Recognition of a clostridial DUF3006 domain-containing protein by an antibody Fv

The surface this antibody covers on its target, a DUF3006 domain-containing protein from Clostridia, is built mainly from β-strands. It offers hydrophobic side chains and exposed backbone, with charged residues among them.

Target sequence: MKSIDRFEGDIAIIDDDGKLYGMRRDMLPSDAAEGDIIAADEHGNITIQKEATDAWRLSLRQRLMLLSDESKRD

Starting Fv: VH: QVQLVQSGAEVKKPGSSVKVSCKASGGSSSVPAVSWVRQAPGQGLEWMGRIVPVYGTTNYAQKFQGRVTITADESTSTAYMELSSLRSEDTAVYYCASGQWFIIRGPDEFDIWGQGTMVTVSS VL: DIQMTQSPSSLSASVGDRVTITCRASQGIRKYLAWYQQKPGKAPKLLIYDASSLQTGVPSRFSGSGSGTDFTFTISSLQPEDIATYYCQQYNKFPATFGGGTKVEIK

Backbone model:
Amino acid sequence: MKSIDRFEGDIAIIDDDGKLYGMRRDMLPSDAAEGDIIAADEHGNITIQKEATDAWRLSLRQRLMLLSDESKRD
Amino acid sequence: QVQLVQSGAEVKKPGSSVKVSCKASGGSSSVPAVSWVRQAPGQGLEWMGRIVPVYGTTNYAQKFQGRVTITADESTSTAYMELSSLRSEDTAVYYCASGQWFIIRGPDEFDIWGQGTMVTVSS
Amino acid sequence: DIQMTQSPSSLSASVGDRVTITCRASQGIRKYLAWYQQKPGKAPKLLIYDASSLQTGVPSRFSGSGSGTDFTFTISSLQPEDIATYYCQQYNKFPATFGGGTKVEIK
Repeated sequence: MKSIDRFEGDIAIIDDDGKLYGMRRDMLPSDAAEGDIIAADEHGNITIQKEATDAWRLSLRQRLMLLSDESKRD
Repeated sequence: QVQLVQSGAEVKKPGSSVKVSCKASGGSSSVPAVSWVRQAPGQGLEWMGRIVPVYGTTNYAQKFQGRVTITADESTSTAYMELSSLRSEDTAVYYCASGQWFIIRGPDEFDIWGQGTMVTVSS
Repeated sequence: DIQMTQSPSSLSASVGDRVTITCRASQGIRKYLAWYQQKPGKAPKLLIYDASSLQTGVPSRFSGSGSGTDFTFTISSLQPEDIATYYCQQYNKFPATFGGGTKVEIK
């Protein structure tokens, strides 16, 4: 699962299960935001996975409420 | 789809330098990082270094430290590799290689390759 | 530098055979290993990344497995167009390093 960790100028930092990648920010949809889950389509275009993003955010919130702390890879 | 197009073959004398260009074209016309890999005739693949143009950072294999310089011109979407003090064992095909991403704390695998540039070093 | 030892250096097999190539790293590289196919006069082509992930557009007869130091590449049913030299590559640490290659021929 690849998610946007943060933007650093013209580079988007992508987290894939703890491994960090950089890609050009202009390769992402203009409305891409930190925390969005991304995937490539069959043509290689990067898209925001809105339903997966919403599900992941809900899952993370539920785990943080149960554990009272947060374990994240930086 | 992005393509990497390299400059043409070169014949060089020992002790001289060569500068090979690698232009990104098609698709977005740019890539986030460019690496250089060479292959001597009948031999395997050898990684030389990488540049990440947005950060201006380079990494070189120690074997080439002091002889290789990798640069980039973002305005033309072109990377360059210059190898100095050429010897006959530098005769090889030189590839630029890249992908849609680069690894923040390590080298990359390569989905996109240039066509290769033959550099022949002979007296 | 992480040394990649690839074996065998060459092999001959019949069409339809299962072909296995191994790659061993001199230190742990987790899953950060790629496999490439190279035909004469051409640039390498990425087949497998992250040890076992099949690159888009690559036939499913190609597969990879392993983690840590020992990795395996398999062609489940060798085809005539698979004649090539195959390379492994680690990308866990700088500098990236390649195995010595395995030349695959048809009997």

Numbering is sequential along each chain and follows no antibody scheme. At the outset, CDR-H3 lies along target Lys19 to Met23, CDR-H2 meets target Glu8, Asp10 and Ile11, CDR-H1 reaches target Met23, Arg24 and Met27, and the light chain contacts target Lys19. Every structure and every effect on binding here is a computational judgment of a predicted interface, and none is measured. Each design modifies the best one so far, called the working design.

1. The heavy-chain Ser28→Val + Val54→Ala variant is predicted to show far weaker binding than the starting Fv. Beforehand, Ser28 rests against target Met27, and Val54 against target Asp10 and Ile11. The variant cannot be placed reliably on the target, so contacts do not reveal which substitution does the harm. The starting Fv remains the working design.

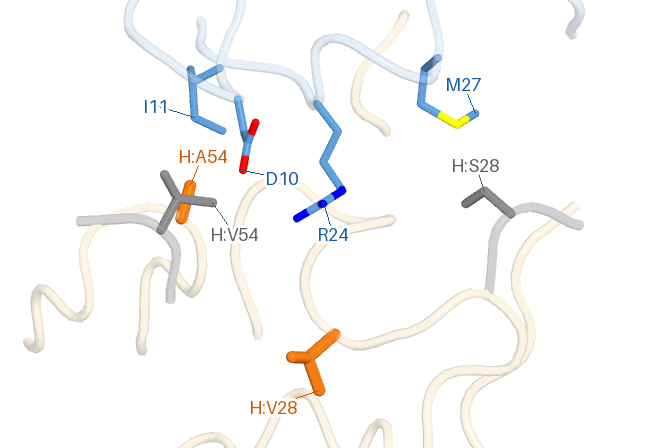
Heavy-chain Ser28→Val + Val54→Ala is laid onto the earlier pose near target Asp10, Ile11, Arg24 and Met27, with old side chains gray, new ones orange and target residues blue. In every panel, a dashed line is a polar contact in that particular model; the discussion ignores those that don't recur across predictions.

2. With heavy-chain Arg105→Asp + light-chain Lys93→Ser, predicted engagement of the target intensifies. Neither position, in CDR-H3 and CDR-L3 respectively, holds a lasting contact before or after. Removing positive charge may suit a target that is acidic overall, but no direct interaction explains the gain. This becomes the working design.

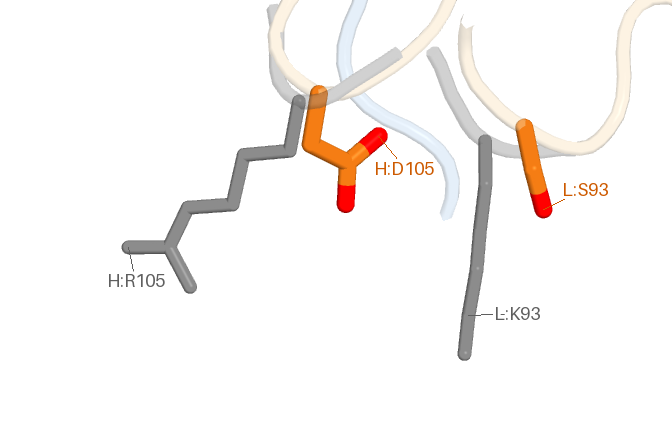
Heavy-chain Arg105→Asp + light-chain Lys93→Ser is shown, with no target residue near enough to draw.

3. Once heavy-chain Ser30→Tyr + Phe102→Asn is made, the modelled interaction is severely undermined. In the working design, Ser30 of CDR-H1 hydrogen-bonds to target Arg24, while Phe102 of CDR-H3 lies against target Ile11 and Gly22 and pairs its backbone with that of Gly22. The variant finds no dependable binding orientation. A small polar amide is plausibly a poor replacement for the ring, although Tyr30 may share the blame.

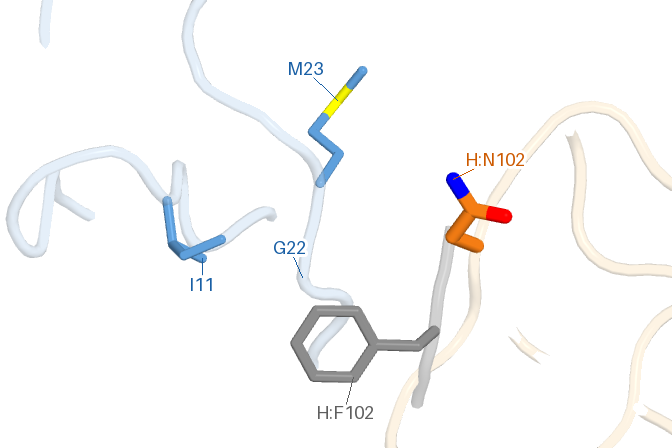
Heavy-chain Phe102→Asn appears with target Ile11, Gly22 and Met23.

4. Carrying heavy-chain Ser30→Asn + light-chain Asp50→Asn, the predicted complex appears about as stable as that of the working design. Asn30 stays against target Arg24 without the hydrogen bond. In CDR-L2, Asn50 removes a negative charge near target Asp16 and only grazes target Tyr21. Either both effects are small or they cancel, and neither substitution is kept.

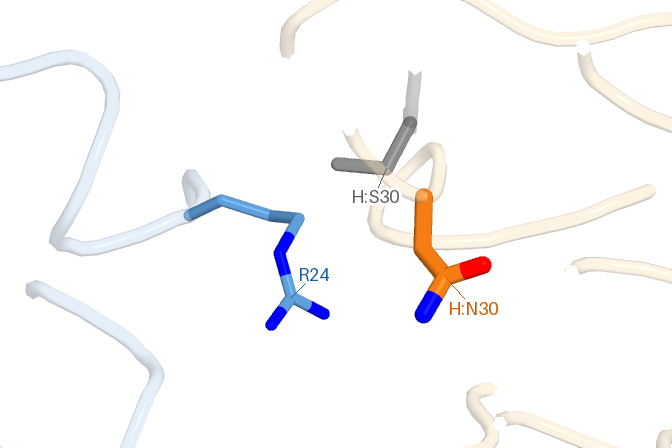
Heavy-chain Ser30→Asn appears beside target Arg24.

5. Heavy-chain Pro32→Val + Trp101→Leu is tried; binding drops, according to the model. Val32 keeps the proline's contacts with target Met23 and Arg24. Leu101 retains target Tyr21 and Met23 but gives up Lys2, Ile14, Ile38 and Ile46, which the larger indole reaches. The cost could lie in that lost coverage or in freeing CDR-H1 from proline's constraint, and the pair is set aside.

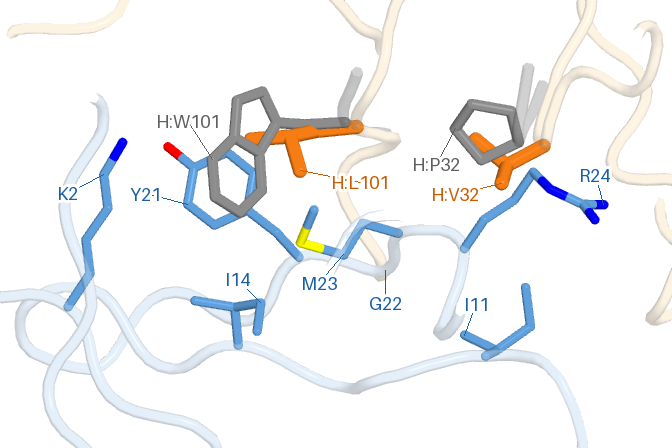
Heavy-chain Pro32→Val + Trp101→Leu is shown among target Lys2, Ile11, Ile14, Tyr21, Gly22, Met23 and Arg24.

6. Following light-chain Tyr32→Trp + Tyr91→Ile, the antibody is expected to bind less tightly. Position 32 in CDR-L1 leans on target Lys19 with either ring, and position 91 in CDR-L3 just brushes that lysine before and after. These unchanged contacts leave the decline unexplained. Both tyrosines stay.

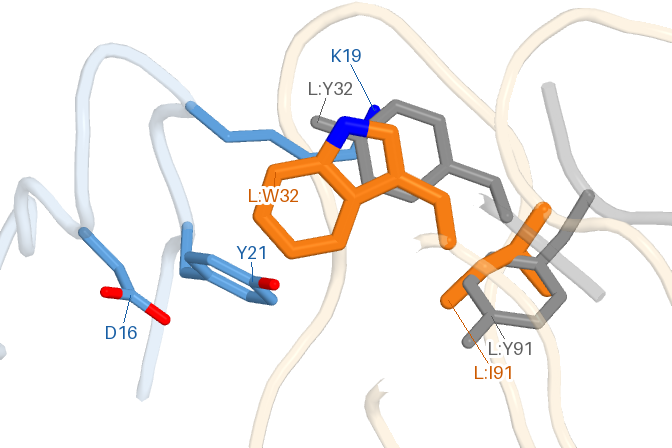
Light-chain Tyr32→Trp + Tyr91→Ile appears with target Asp16, Lys19 and Tyr21.

7. The heavy-chain Ile104→Pro + Glu109→Tyr variant is predicted to show stronger binding than the working design. Pro104 still sits against target Leu20 and Tyr21, although, lacking an amide hydrogen, it forfeits the backbone hydrogen bond to Leu20. Position 109 has no persistent contact in either form, and heavy-chain Val54 regains contact with target Asp10. Proline may stiffen CDR-H3 in a useful shape, or Tyr109 may help indirectly. Both are carried forward.

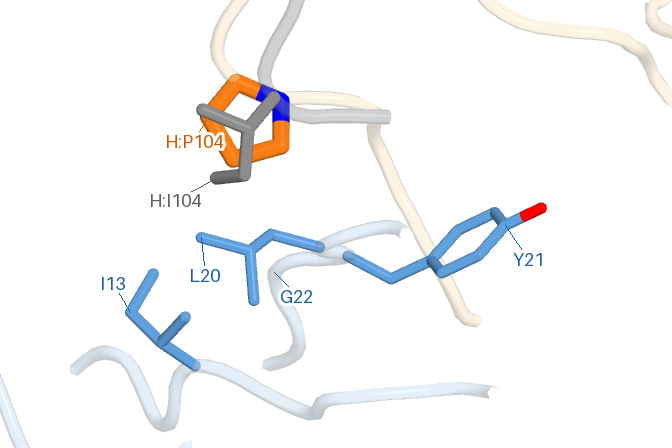
Heavy-chain Ile104→Pro is shown with target Ile13, Leu20, Tyr21 and Gly22.

8. With heavy-chain Ser30→Gly + Pro104→Leu, computed engagement persists essentially unchanged. Leu104 keeps target Leu20 and Tyr21, restores the backbone bond and reaches target Ile13, while Gly30 nearly lets go of target Arg24. Elsewhere in the heavy chain, Ser29 gains hydrogen bonds to target Arg24 and Asp26, and Asp105 a salt bridge to target Lys19, but Pro32 and Val54 part from target Met23 and Asp10, respectively. Gains and losses seem to balance, and the working design stands.

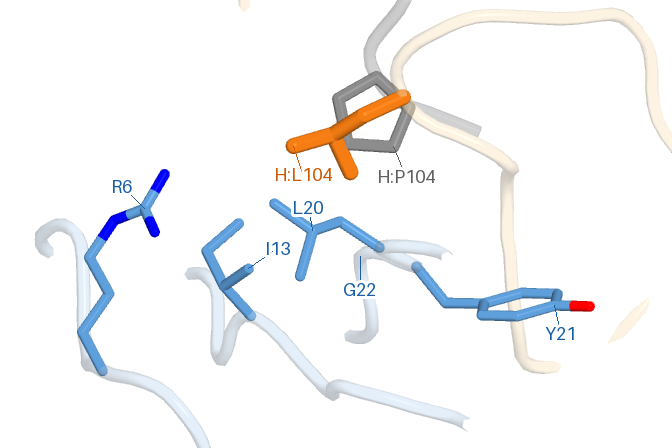
Heavy-chain Pro104→Leu is shown with target Arg6, Ile13, Leu20, Tyr21 and Gly22.

9. Once heavy-chain Val54→Ser + Gln100→Arg is made, the predicted interaction is strengthened. Ser54 keeps target Ile11 but leaves Asp10, and Arg100, like the glutamine, only skims target Gly22, Met23 and Gly44. Heavy-chain Ser30 also stops resting on target Arg24. A small polar residue may be more comfortable than valine near an aspartate, but no new contact accounts for the gain. Both substitutions enter the working design.

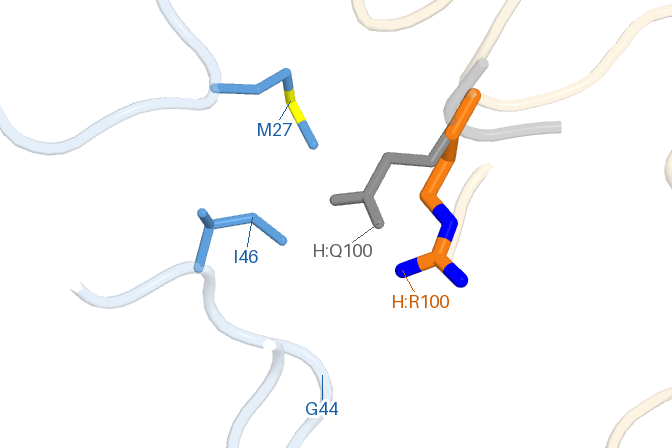
Heavy-chain Gln100→Arg appears with target Met27, Gly44 and Ile46.

10. Carrying heavy-chain Val31→Ile + Phe102→His, the modelled complex appears far less stable. Val31 is only marginally in touch with target Arg24, whereas Phe102 sits on target Ile11 and Gly22. No trustworthy placement emerges for the variant, which is discarded. If position 102 is responsible, as design 3 also suggests, a smaller and more polar aromatic ring is not enough for this nonpolar patch.

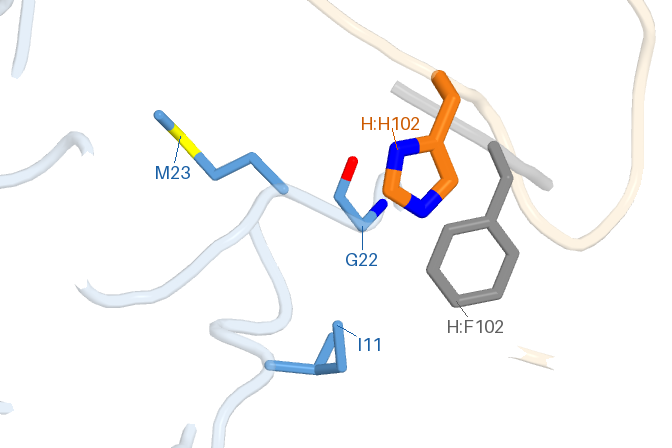
Heavy-chain Phe102→His appears with target Ile11, Gly22 and Met23.

11. Heavy-chain Ser29→Thr + Pro104→Ser is tried; predicted binding drops. Thr29 loses a faint contact with target Arg24 and Asp26. Ser104 hydrogen-bonds to the backbone of target Leu20 through both its own backbone and its hydroxyl, yet no longer meets target Tyr21. Nonpolar contact with that ring may be worth more than the added bonds. Neither change is kept.

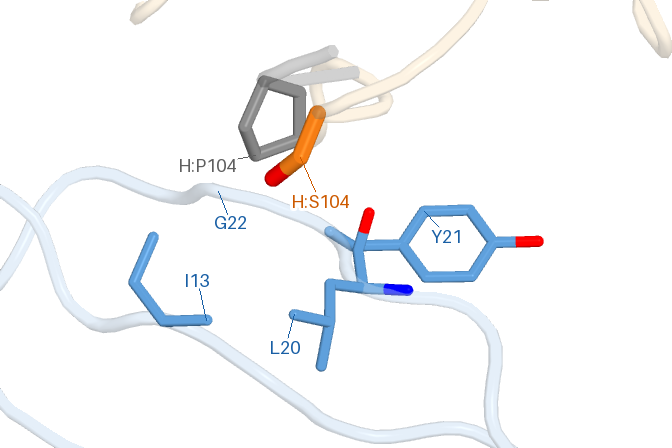
Heavy-chain Pro104→Ser is shown with target Ile13, Leu20, Tyr21 and Gly22.

12. Following heavy-chain Ser54→Leu + Phe102→Met, the antibody is expected to bind far less tightly. Met102 preserves the backbone bond to target Gly22 but loses Ile11, and heavy-chain Pro104 slips off target Leu20. Leu54 adds target Asp10 and Arg24, and heavy-chain Ser30 and Arg100 also gain contacts, without rescuing the design. A flexible hydrophobic chain seems unable to replace the flat ring, though bulk at position 54 could also hurt.

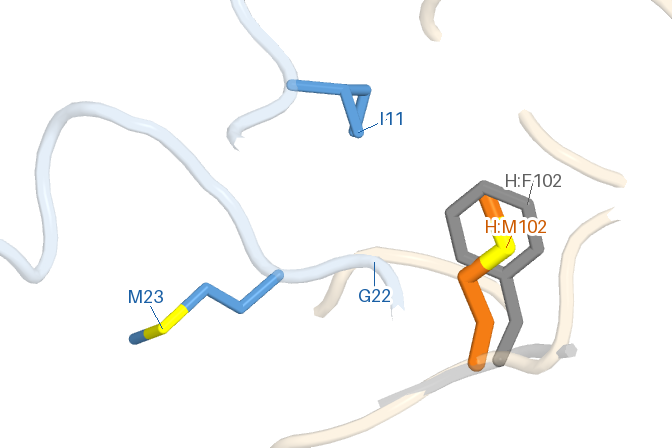
Heavy-chain Phe102→Met appears with target Ile11, Gly22 and Met23.

13. The heavy-chain Pro104→Ala + light-chain Tyr32→Arg variant is predicted to show much weaker binding than the working design. Like serine, Ala104 recovers the backbone bond to target Leu20 and loses Tyr21. Arg32 scarcely reaches target Lys19, whose charge may repel it. Heavy-chain Ile103 also leaves that lysine and Trp101 leaves target Ile14. A salt bridge from light-chain Asp50 to target Lys19 does not make up the difference.

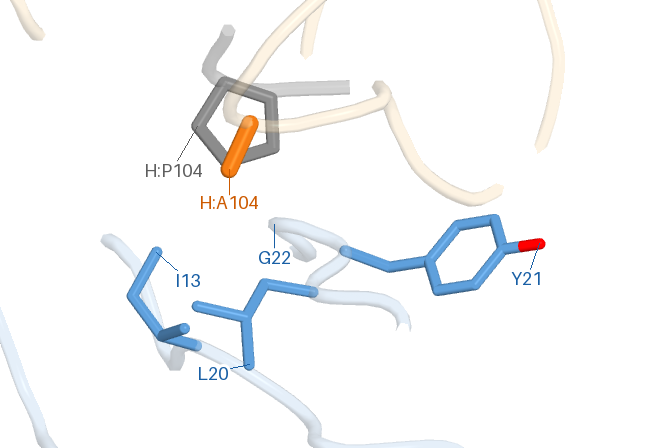
Heavy-chain Pro104→Ala is shown with target Ile13, Leu20, Tyr21 and Gly22.

14. With heavy-chain Arg100→Tyr + Trp101→Glu, modelled engagement stays about the same. Tyr100 settles against target Met27, while Glu101 keeps target Tyr21 and loses Lys2, Ile14 and Met23. Heavy-chain Ile103 and Pro104 also lose target Lys19 and Leu20, respectively. Tyrosine may compensate, or the indole may matter less than its reach implies, which would point to Val32 in design 5. The working design is retained.

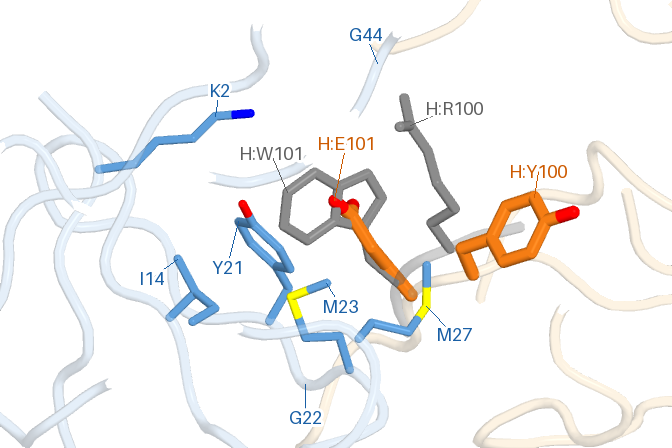
Heavy-chain Arg100→Tyr + Trp101→Glu is shown among target Lys2, Ile14, Tyr21, Gly22, Met23, Met27 and Gly44.

15. Once heavy-chain Tyr55→Leu + Arg100→His is made, the computed interaction is undermined. Leu55 in CDR-H2 still covers target Ile11 but has no hydroxyl to offer target Glu8. His100 remains as peripheral as the arginine, lightly touching target Gly22 and Met23. The lost hydrogen bond is the likelier cause, and the pair is dropped.

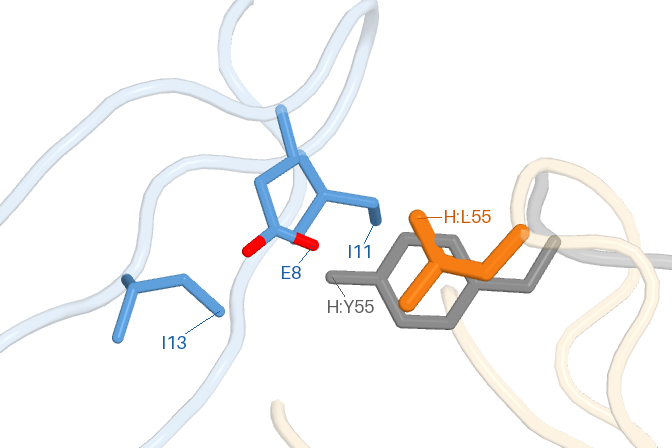
Heavy-chain Tyr55→Leu appears with target Glu8, Ile11 and Ile13.

16. Carrying heavy-chain Ser29→Ala + light-chain Asp50→Glu, the predicted complex appears about as stable as that of the working design. Ala29 sheds slight contacts with target Arg24 and Asp26, while heavy-chain Ser30 gains a hydrogen bond to that arginine. The longer Glu50 hydrogen-bonds to target Tyr21 but brings its charge near target Asp16, which may offset the benefit. Neither substitution is adopted.

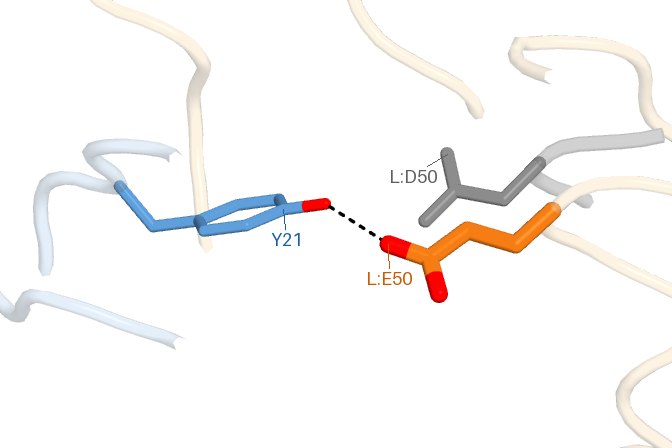
Light-chain Asp50→Glu appears beside target Tyr21.

17. Heavy-chain Ser28→Tyr + Pro32→Leu is tried; binding drops sharply, according to the model. Tyr28 reaches target Met27, where the serine now has no lasting contact, and Leu32 adds target Ile11 to Met23 and Arg24. Added contacts do not explain a loss, but greater bulk or the removal of proline may distort CDR-H1.

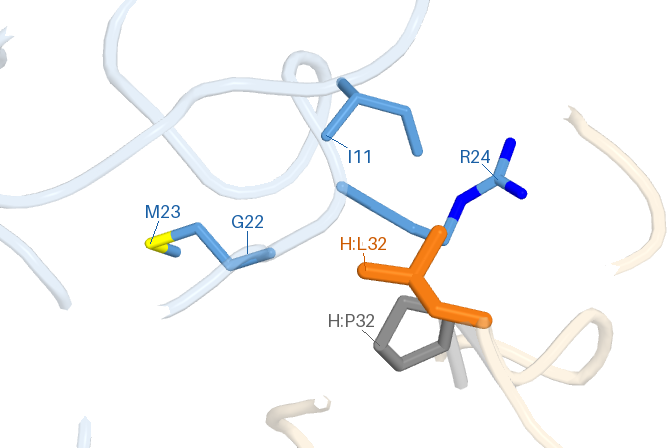
Heavy-chain Pro32→Leu is shown with target Ile11, Gly22, Met23 and Arg24.

The best overall is design 9, which carries heavy-chain Val54→Ser + Gln100→Arg + Ile104→Pro + Arg105→Asp + Glu109→Tyr and light-chain Lys93→Ser. It is predicted to bind far better than the starting Fv, with moderate confidence in the modelled interface.

Final Fv: VH: QVQLVQSGAEVKKPGSSVKVSCKASGGSSSVPAVSWVRQAPGQGLEWMGRIVPSYGTTNYAQKFQGRVTITADESTSTAYMELSSLRSEDTAVYYCASGRWFIPDGPDYFDIWGQGTMVTVSS VL: DIQMTQSPSSLSASVGDRVTITCRASQGIRKYLAWYQQKPGKAPKLLIYDASSLQTGVPSRFSGSGSGTDFTFTISSLQPEDIATYYCQQYNSFPATFGGGTKVEIK

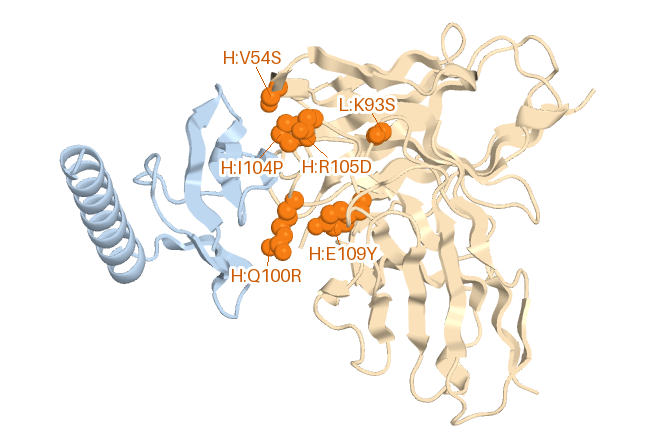
The whole final complex shows the target in pale blue and the antibody in pale orange, with side chains that differ from the start as orange spheres.

The predictions favor a binder that lays CDR-H3 along target Lys19 to Met23. Heavy-chain position 102 is best left as phenylalanine, covering target Ile11 and pairing with the Gly22 backbone: designs with asparagine, histidine or methionine all fare far worse, though each has a second substitution. Heavy-chain position 104 suits proline, leucine or isoleucine, which reach target Tyr21 where serine and alanine do not, and its backbone bond appears dispensable. Heavy-chain Trp101 and Ile103 extend the nonpolar contact, although glutamate at 101 is tolerated alongside Tyr100.

Around this core, the models favor heavy-chain Tyr55 bonding to target Glu8, heavy-chain Pro32 against target Met23 and Arg24, and light-chain Tyr32 on target Lys19. Heavy-chain Ser54 meets target Ile11, and heavy-chain framework Glu74 forms a salt bridge with target Arg24. Less positive charge at heavy-chain 105 and light-chain 93, taken together, also seems helpful. The predictions argue against enlarging heavy-chain positions 28 and 32, against trading nonpolar contact in CDR-H3 for hydrogen bonds, and against assuming that more contacts make a better design.